Researcher: The target is a thioredoxin-dependent peroxiredoxin from Saccharomycetales: MPPRTRSSGKPVVTPKDVKPVKAVKPKSATKPAPKVKKDASELSIGDPIPDLVLLDQNGKEVNLVDLAALKPLLVIFAYPRASTPGCTRQACGFRDNYAGLQSSATVVGISKDLPKSQLNFKVKQKLTYDLLSDPKASLIAQLGADKPGSTIRSHWIFKDGKLIRSHVQISPEKSVSLAKQEVEELA

The starting design is a 66-residue minibinder: NPEIESLLREIRDIVVEYGPALFYEDDRQMMELAQEVESPEELAGMLRDHLDDLRMMAADAEAAQQ

Modelled complex:
């Protein structure tokens, strides 16, 4: 039977982040347990956008520093695979809200798909913004969204070229609604 | 392929439990795409990503209900 009732009832979070390091029982006068450090190559809030060049859907070079300078805000959203249903809903949600976003924010999508696949996706879904191809995860990994064979659905906001919002592992609909709220707040 | 069969079962369970309207449309579209994929490894990756999305959407729905 195709449909089945009863699942575990709770979603399983994808294991991408490290959990906090357990506190060693220090002397009673010591501070709380130390925070687990992320990979040193990953950006933290306040860090500048990396000085990288990626190709857009047309195979044209895009300098990330220049991209972040076009408007006060840069919204980057990441998806696992172009032209799949979840990625389509996220990308179309950004398209449908683009008129409100574009006054203060540049919007781009990013994934490991090659430029041709990004172009097919943009054309089919009539996306109003550019898509970046990052097959080696040069930016995706620094944003903490890389995983084996895929990309964690995410979005980030840079303000004046510095990372100010980071949402790694987010649903398609939540990414759009939260990014819209965040751009309104940060504008 | 046992991994693919397991993934398909988990996807169906979530779609049945959490809501047929939105989840069925996504599932139908994903199954249409899946028929065109020749590589079992690529297909498994697509299904894992789809399942991750459904899990996050289900978590969002549970949080909204309180």
């Amino acid at each position: 039977m195709p449909p089945r009732t009863r699942s575990s009832g709770k979603p399983v979070v994808t294991p991408k982040d490290v959990k906090p390091v357990k506190a060693v029982k220090p002397k009673s006068a010591t501070k709380p347990a130390p925070k687990v450090k992320k990979d040193a190559s990953e950006l933290s809030i306040g860090d500048p956008i990396p000085d990288l060049v990626l190709l857009d859907q047309n195979g044209k070079e895009v300098n990330l520093v220049d991209l972040a300078a076009l408007k006060p805000l840069l919204v980057i959203f990441a998806y696992p695979r172009a032209s799949t249903p979840g990625c389509t809903r996220q990308a179309c949600g950004f398209r449908d809200n683009y008129a409100g976003l574009q006054s203060s924010a540049t919007v781009v999508g990013i994934s490991k798909d090659l430029p041709k696949s990004q172009l097919n996706f943009k054309v089919k879904q009539k996306l109003t913004y550019d898509l970046l191809s990052d097959p080696k995860a040069s930016l995706i990994a620094q944003l903490g969204a890389d995983k084996p064979g895929s990309t964690i659905r995410s979005h980030w906001i840079f303000k004046d070229g510095k990372l100010i919002r980071s949402h790694v592992q987010i649903s398609p609909e939540k990414s759009v609604s939260l990014a819209k709220q965040e751009v309104e707040e940060l504008a | 392929n046992p991994e693919i069969e397991s993934l398909l079962r988990e996807i169906r369970d979530i779609v049945v439990e959490y809501g047929p309207a939105l989840f069925y449309e996504d599932d139908r579209q994903m199954m249409e795409l899946a028929q065109e994929v020749e590589s079992p490894e690529e297909l498994a990756g697509m299904l894992r990503d789809h399942l991750d999305d459904l899990r996050m959407m289900a978590a969002d729905a549970e949080a909204a209900q309180q």

How does it sit?

Modeller: The structures and binding changes all come from a model's prediction and scoring of each interface, not from measurement. The binder's helix 2 lays D26, M30 and L33 over the target's T84 and P85, with D26 also forming a salt bridge to target R89. Helix 3 runs from M46 to D60 along the target, setting aspartates against its K147, R153 and S171.

Researcher: Taking that as the reference, what does Y18W do?

Modeller: Y18, in helix 1, has no lasting contact with the target. Predicted binding is about the same, so the reference stays. The pose shifts, but the larger ring finds no steady partner either.

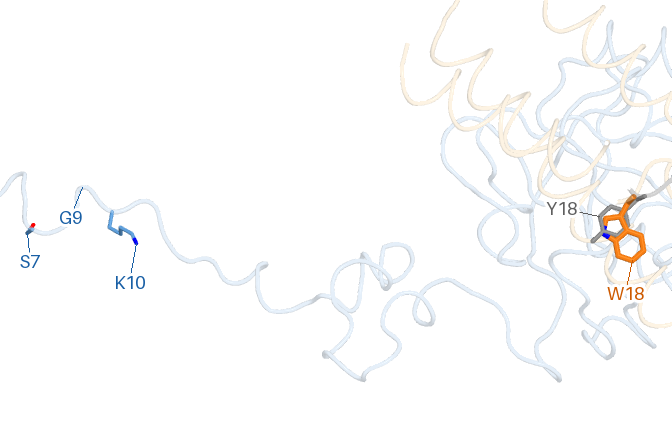
Y18W, with the old side chain gray, the new one orange, and target residues S7, G9 and K10 blue. Throughout, dashed lines are the polar contacts of just the one model drawn; the text counts only contacts that most of the models share.

Researcher: What about D13L with D49L?

Modeller: D13 in helix 1 has no steady contact. D49 in helix 3 rests on the target's P80, pairs with its K147 and hydrogen-bonds to its S150. This mutant is predicted to bind far more weakly, and cannot be placed reliably. Leucine can make neither polar bond, a likely cause, though D13L may contribute.

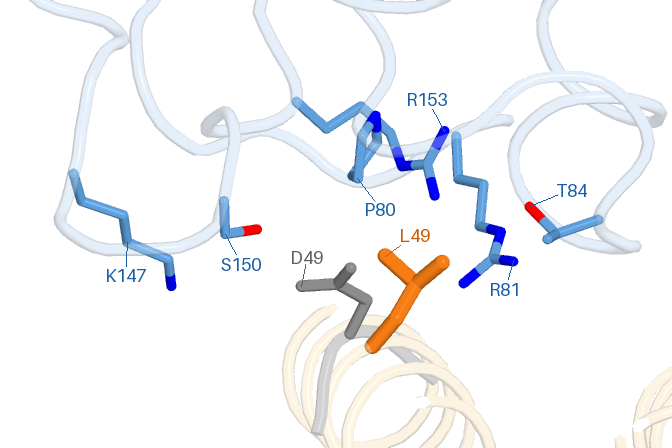
D49L with target P80, R81, T84, K147, S150 and R153.

Researcher: And D53F?

Modeller: D53, in helix 3, forms a salt bridge with the target's R153 and touches its P172. The swap is expected to reduce affinity sharply. No dependable pose emerges, probably because a bulky, uncharged ring replaces the arginine's partner.

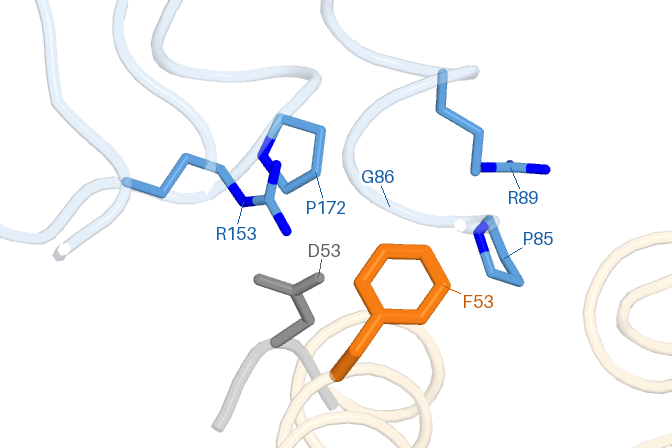
D53F with target P85, G86, R89, R153 and P172.

Researcher: How does E17A fare?

Modeller: E17 in helix 1 has no regular target partner. Trimming it is predicted to be harmless, without earning a place in the reference. The binder shifts and alanine makes no steady contact, so this charge seems dispensable.

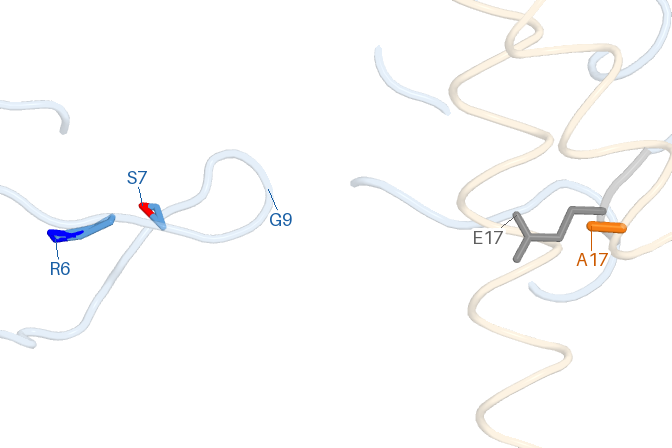
E17A with target R6, S7 and G9.

Researcher: Suppose D52G and D60G come together?

Modeller: Both are in helix 3, where D52 pairs with target K147 and D60 hydrogen-bonds to target S171. The mutant is a poorer predicted binder, and its placement is uncertain. Glycine removes both side chains and may loosen the helix, but the two effects of the swaps cannot be separated.

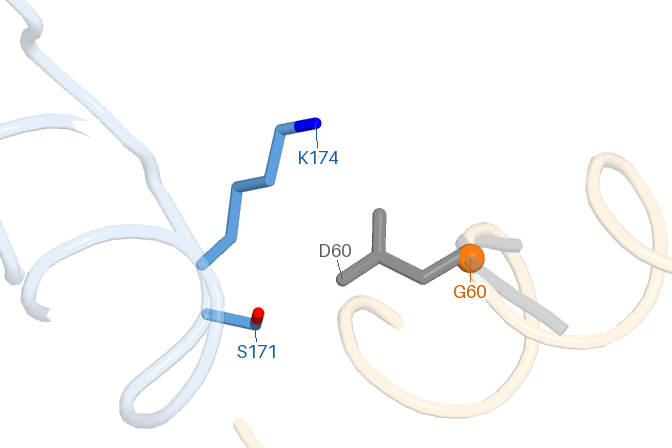
D60G laid onto the earlier design's pose, with target S171 and K174.

Researcher: What of D27N with S39D?

Modeller: Neither D27 in helix 2 nor S39 in a loop steadily touches the target. The pair is predicted to bind more tightly and becomes the reference. The pose shifts and binder M57 loses its packing against target R89. Neither new residue engages the target, so their contacts do not explain the gain.

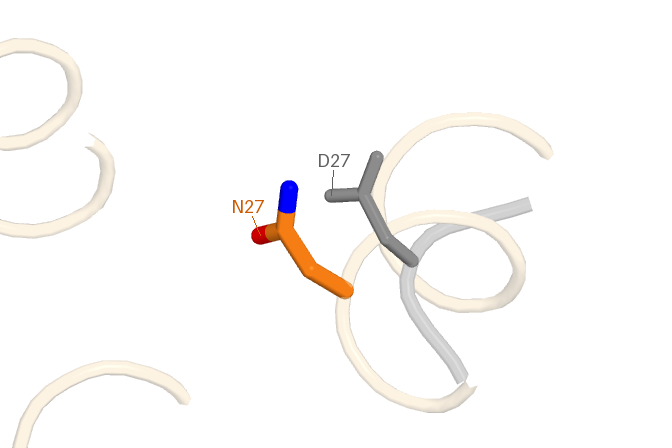
D27N, with no target residue near enough to draw.

Researcher: On that background, L33I with D52G?

Modeller: L33 in helix 2 lies against target T84, and D52 has its salt bridge to target K147. This mutant is inferior by the score. I33 sits on target P85 instead, G52 holds nothing, and binder M56 loses touch with target I170. Both mutants containing D52G suffer, which casts suspicion on the lost charge pair, though neither isolates it.

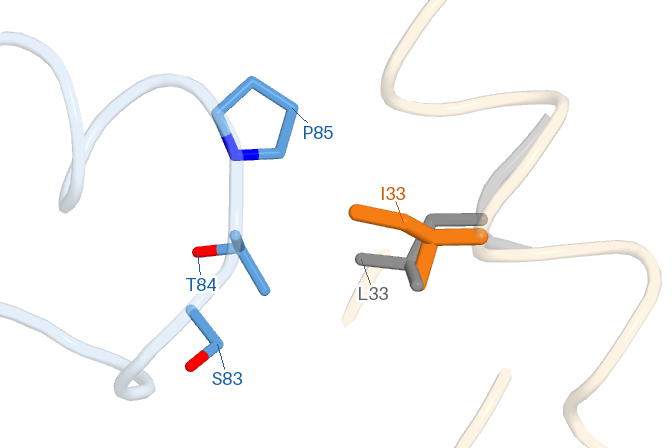
L33I with target S83, T84 and P85.

Researcher: What happens with E42Q?

Modeller: In the reference, E42 of helix 3 forms a salt bridge with target R81. Expected affinity hardly changes, and E42 stays. The pose moves and glutamine only grazes the arginine, suggesting that this bridge adds little.

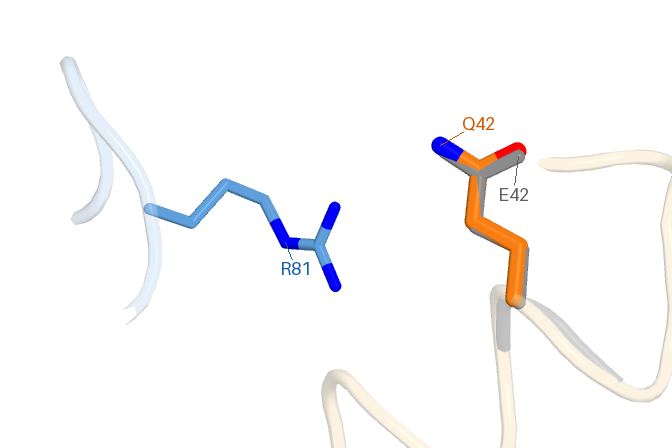
E42Q with target R81, the old binder laid onto the new pose.

Researcher: And Y18Q with M56L?

Modeller: Y18 still lacks a steady partner, while M56 in helix 3 lies along the target's Q169, I170 and S171. The swaps are expected to enhance affinity, and both join the reference. In a shifted pose, L56 covers the same residues and Q18 remains unengaged. Leucine, less flexible than methionine, may fit that loop more neatly, but either swap could be responsible.

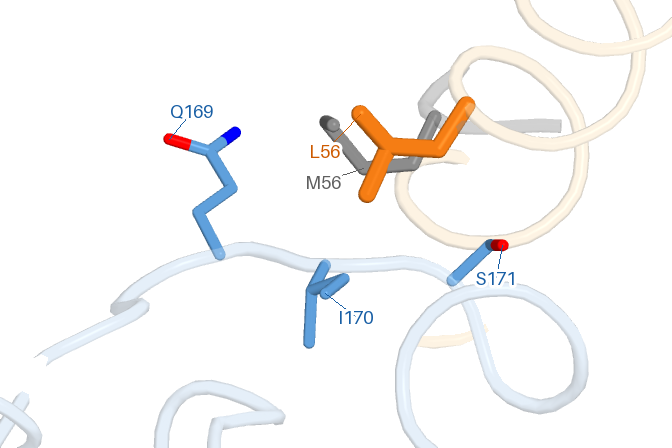
M56L with target Q169, I170 and S171.

Researcher: What does D60Q do on its own?

Modeller: D60 hydrogen-bonds to target S171. The mutant is a much poorer predicted binder. Q60 keeps that bond, yet binder Q29 comes off target P85 and binder D53 off target P172. The bond alone is evidently not enough. Aspartate's short reach may matter, or its charge near target K174, and glycine also lacks that small acidic group.

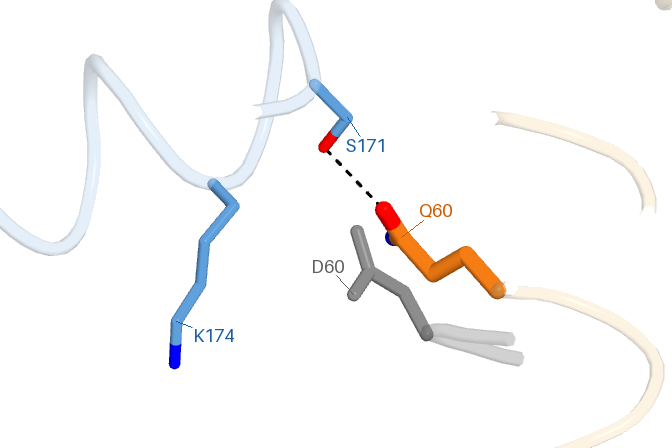
D60Q with target S171 and K174.

Researcher: How about H50Q?

Modeller: H50 is in helix 3, with no persistent target contact. The swap is predicted to be helpful and is carried into the reference. Q50 has no such contact either, so the cause is unclear. An indirect effect on the binder's neighbouring D49 and D53 is possible.

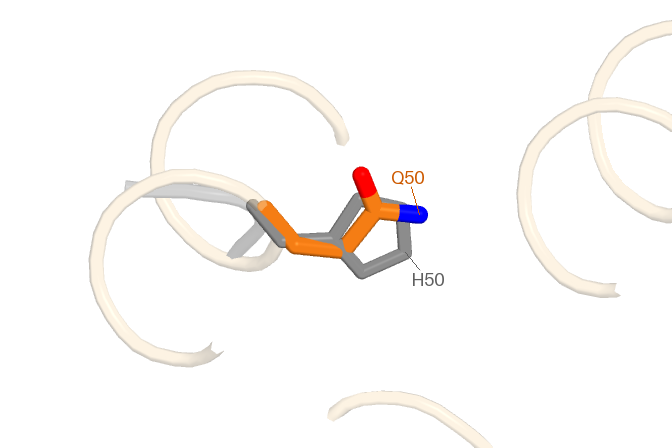
H50Q, with no target residue within drawing range.

Researcher: And L22Q?

Modeller: L22, in helix 2, now leans on target R89. With glutamine, the design is predicted to bind more weakly. Q22 still meets R89, but a polar amide probably suits the arginine's hydrocarbon stretch less well than leucine does.

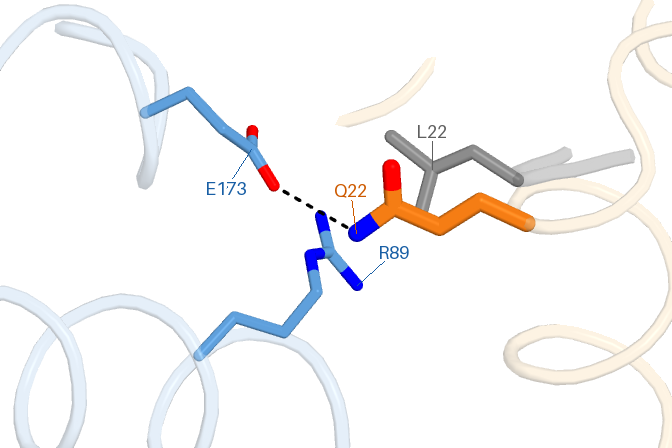
L22Q with target R89 and E173.

Researcher: What if E10Q accompanies L22Q?

Modeller: E10 in helix 1 has no stable contact, and the reference's L22 rests on target R89. The combination is predicted to be harmful. Q10 gains no partner and Q22 only brushes the arginine, consistent with a preference for a nonpolar side chain at 22.

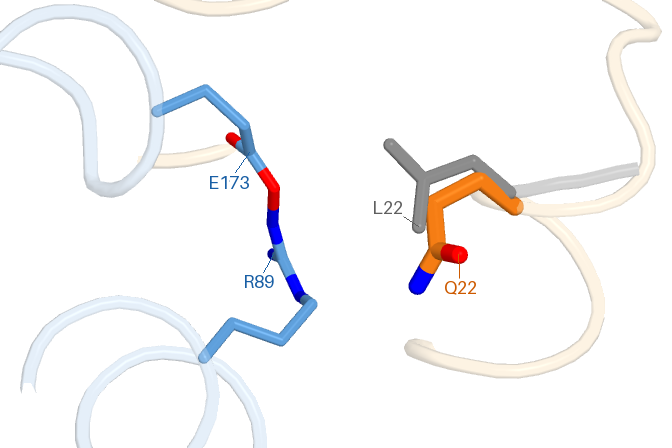
L22Q in the double mutant, with target R89 and E173.

Researcher: What about D26Q with L33Y?

Modeller: In helix 2, D26 lies against target R89 and pairs with its charge, while L33 now covers target T84 and P85. Together the swaps are expected to reduce affinity. Q26 stays against R89 with a hydrogen bond in place of the salt bridge, and Y33 keeps only T84. The lost charge, the ring's fit or both could be the cause.

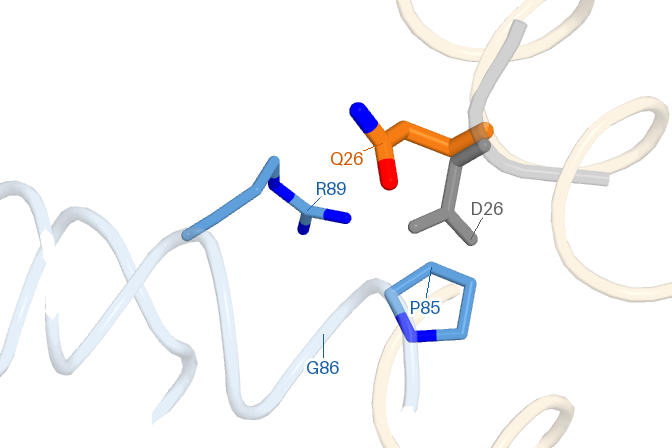
D26Q with target P85, G86 and R89.

Researcher: And F23Y with Q29M?

Modeller: Both are in helix 2, where F23 has no steady target contact and Q29 rests on target P85. By the score, the mutant is inferior. Y23 stays unengaged and M29 still meets the proline, so the contacts leave the loss unexplained.

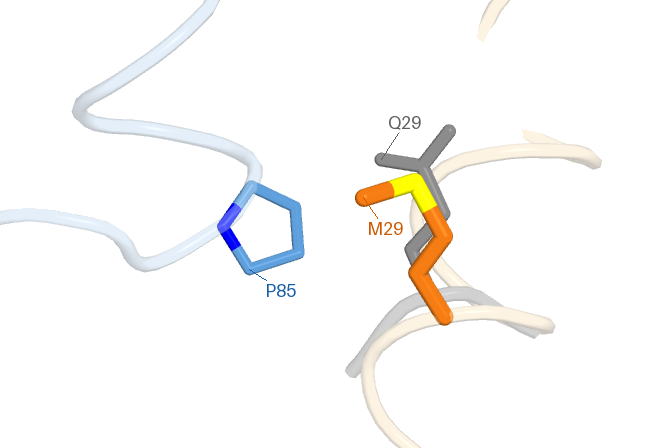
Q29M with target P85.

Researcher: What does Q35K change?

Modeller: Q35 in helix 2 has no consistent target partner. Predicted affinity is roughly level, and the reference stands. Lysine finds no partner either, which probably explains why the added charge is tolerated.

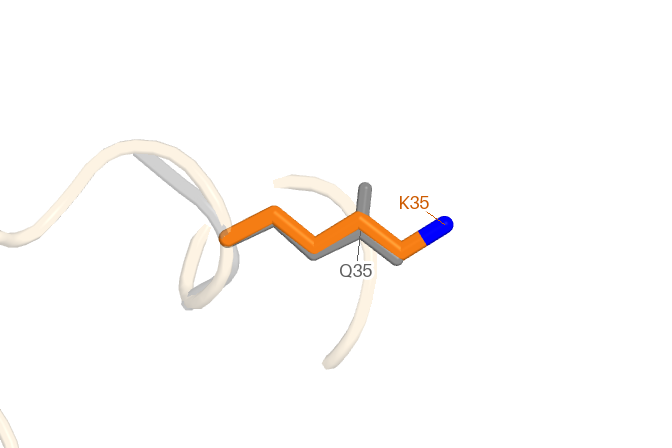
Q35K, with no target residue close enough to show.

Researcher: How do Q29Y and M57Q fare together?

Modeller: Q29 sits on target P85, and M57 in helix 3 just skims target R89, S171 and E173. This mutant is predicted to bind much more weakly. Y29 keeps P85, Q57 hydrogen-bonds to R89 and E173, and binder D26 gains contact with P85, but binder L22 leaves R89. The new polar bonds may not repay that lost packing, though neither swap can be singled out.

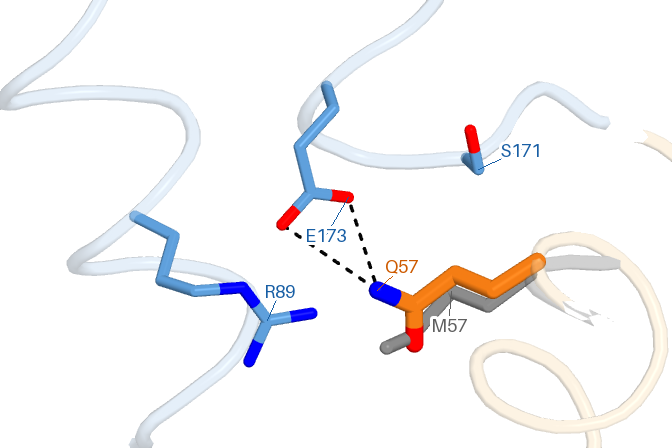
M57Q with target R89, S171 and E173.

Researcher: Which design is best overall?

Modeller: The one carrying Y18Q, D27N, S39D, H50Q and M56L. It is a far better predicted binder than the start, with a confidently modelled interface: NPEIESLLREIRDIVVEQGPALFYEDNRQMMELAQEVEDPEELAGMLRDQLDDLRLMAADAEAAQQ

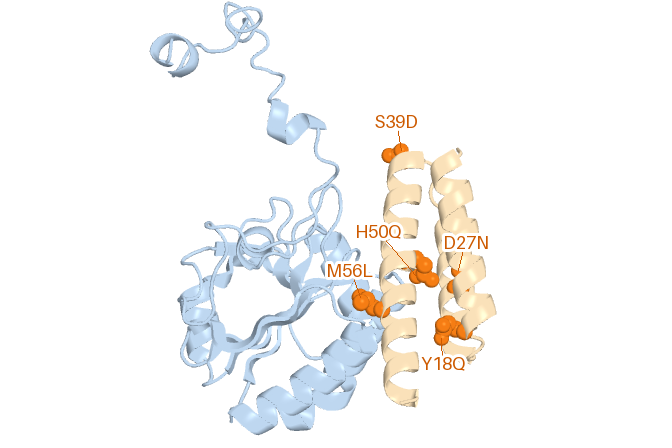
The final complex, with the target pale blue, the binder pale orange and side chains that differ from the start as orange spheres.

Researcher: So what does this target want from a binder?

Modeller: The predictions favor short acidic side chains facing its basic and polar groups: binder D26 at target R89, D49 at target K147 and S150, D52 also at K147, D53 at target R153, and D60 at target S171. Single swaps support D53 and D60, while the evidence for the others comes from pairs.

Around these, they favor moderately sized, mostly nonpolar packing: binder L22 on target R89, binder Q29, M30 and L33 over the target's T84 and P85 patch, M46 on target R81, and L56 along target Q169 to S171. Positions without steady contact, such as binder 50, can matter too.

They argue against replacing those aspartates with hydrophobic residues, glycine or glutamine, and against a polar residue at binder 22. Tyrosine at binder 29 or 33 is also suspect, though each appears only alongside another swap. Keeping or adding a hydrogen bond does not ensure better predicted binding when packing is lost elsewhere.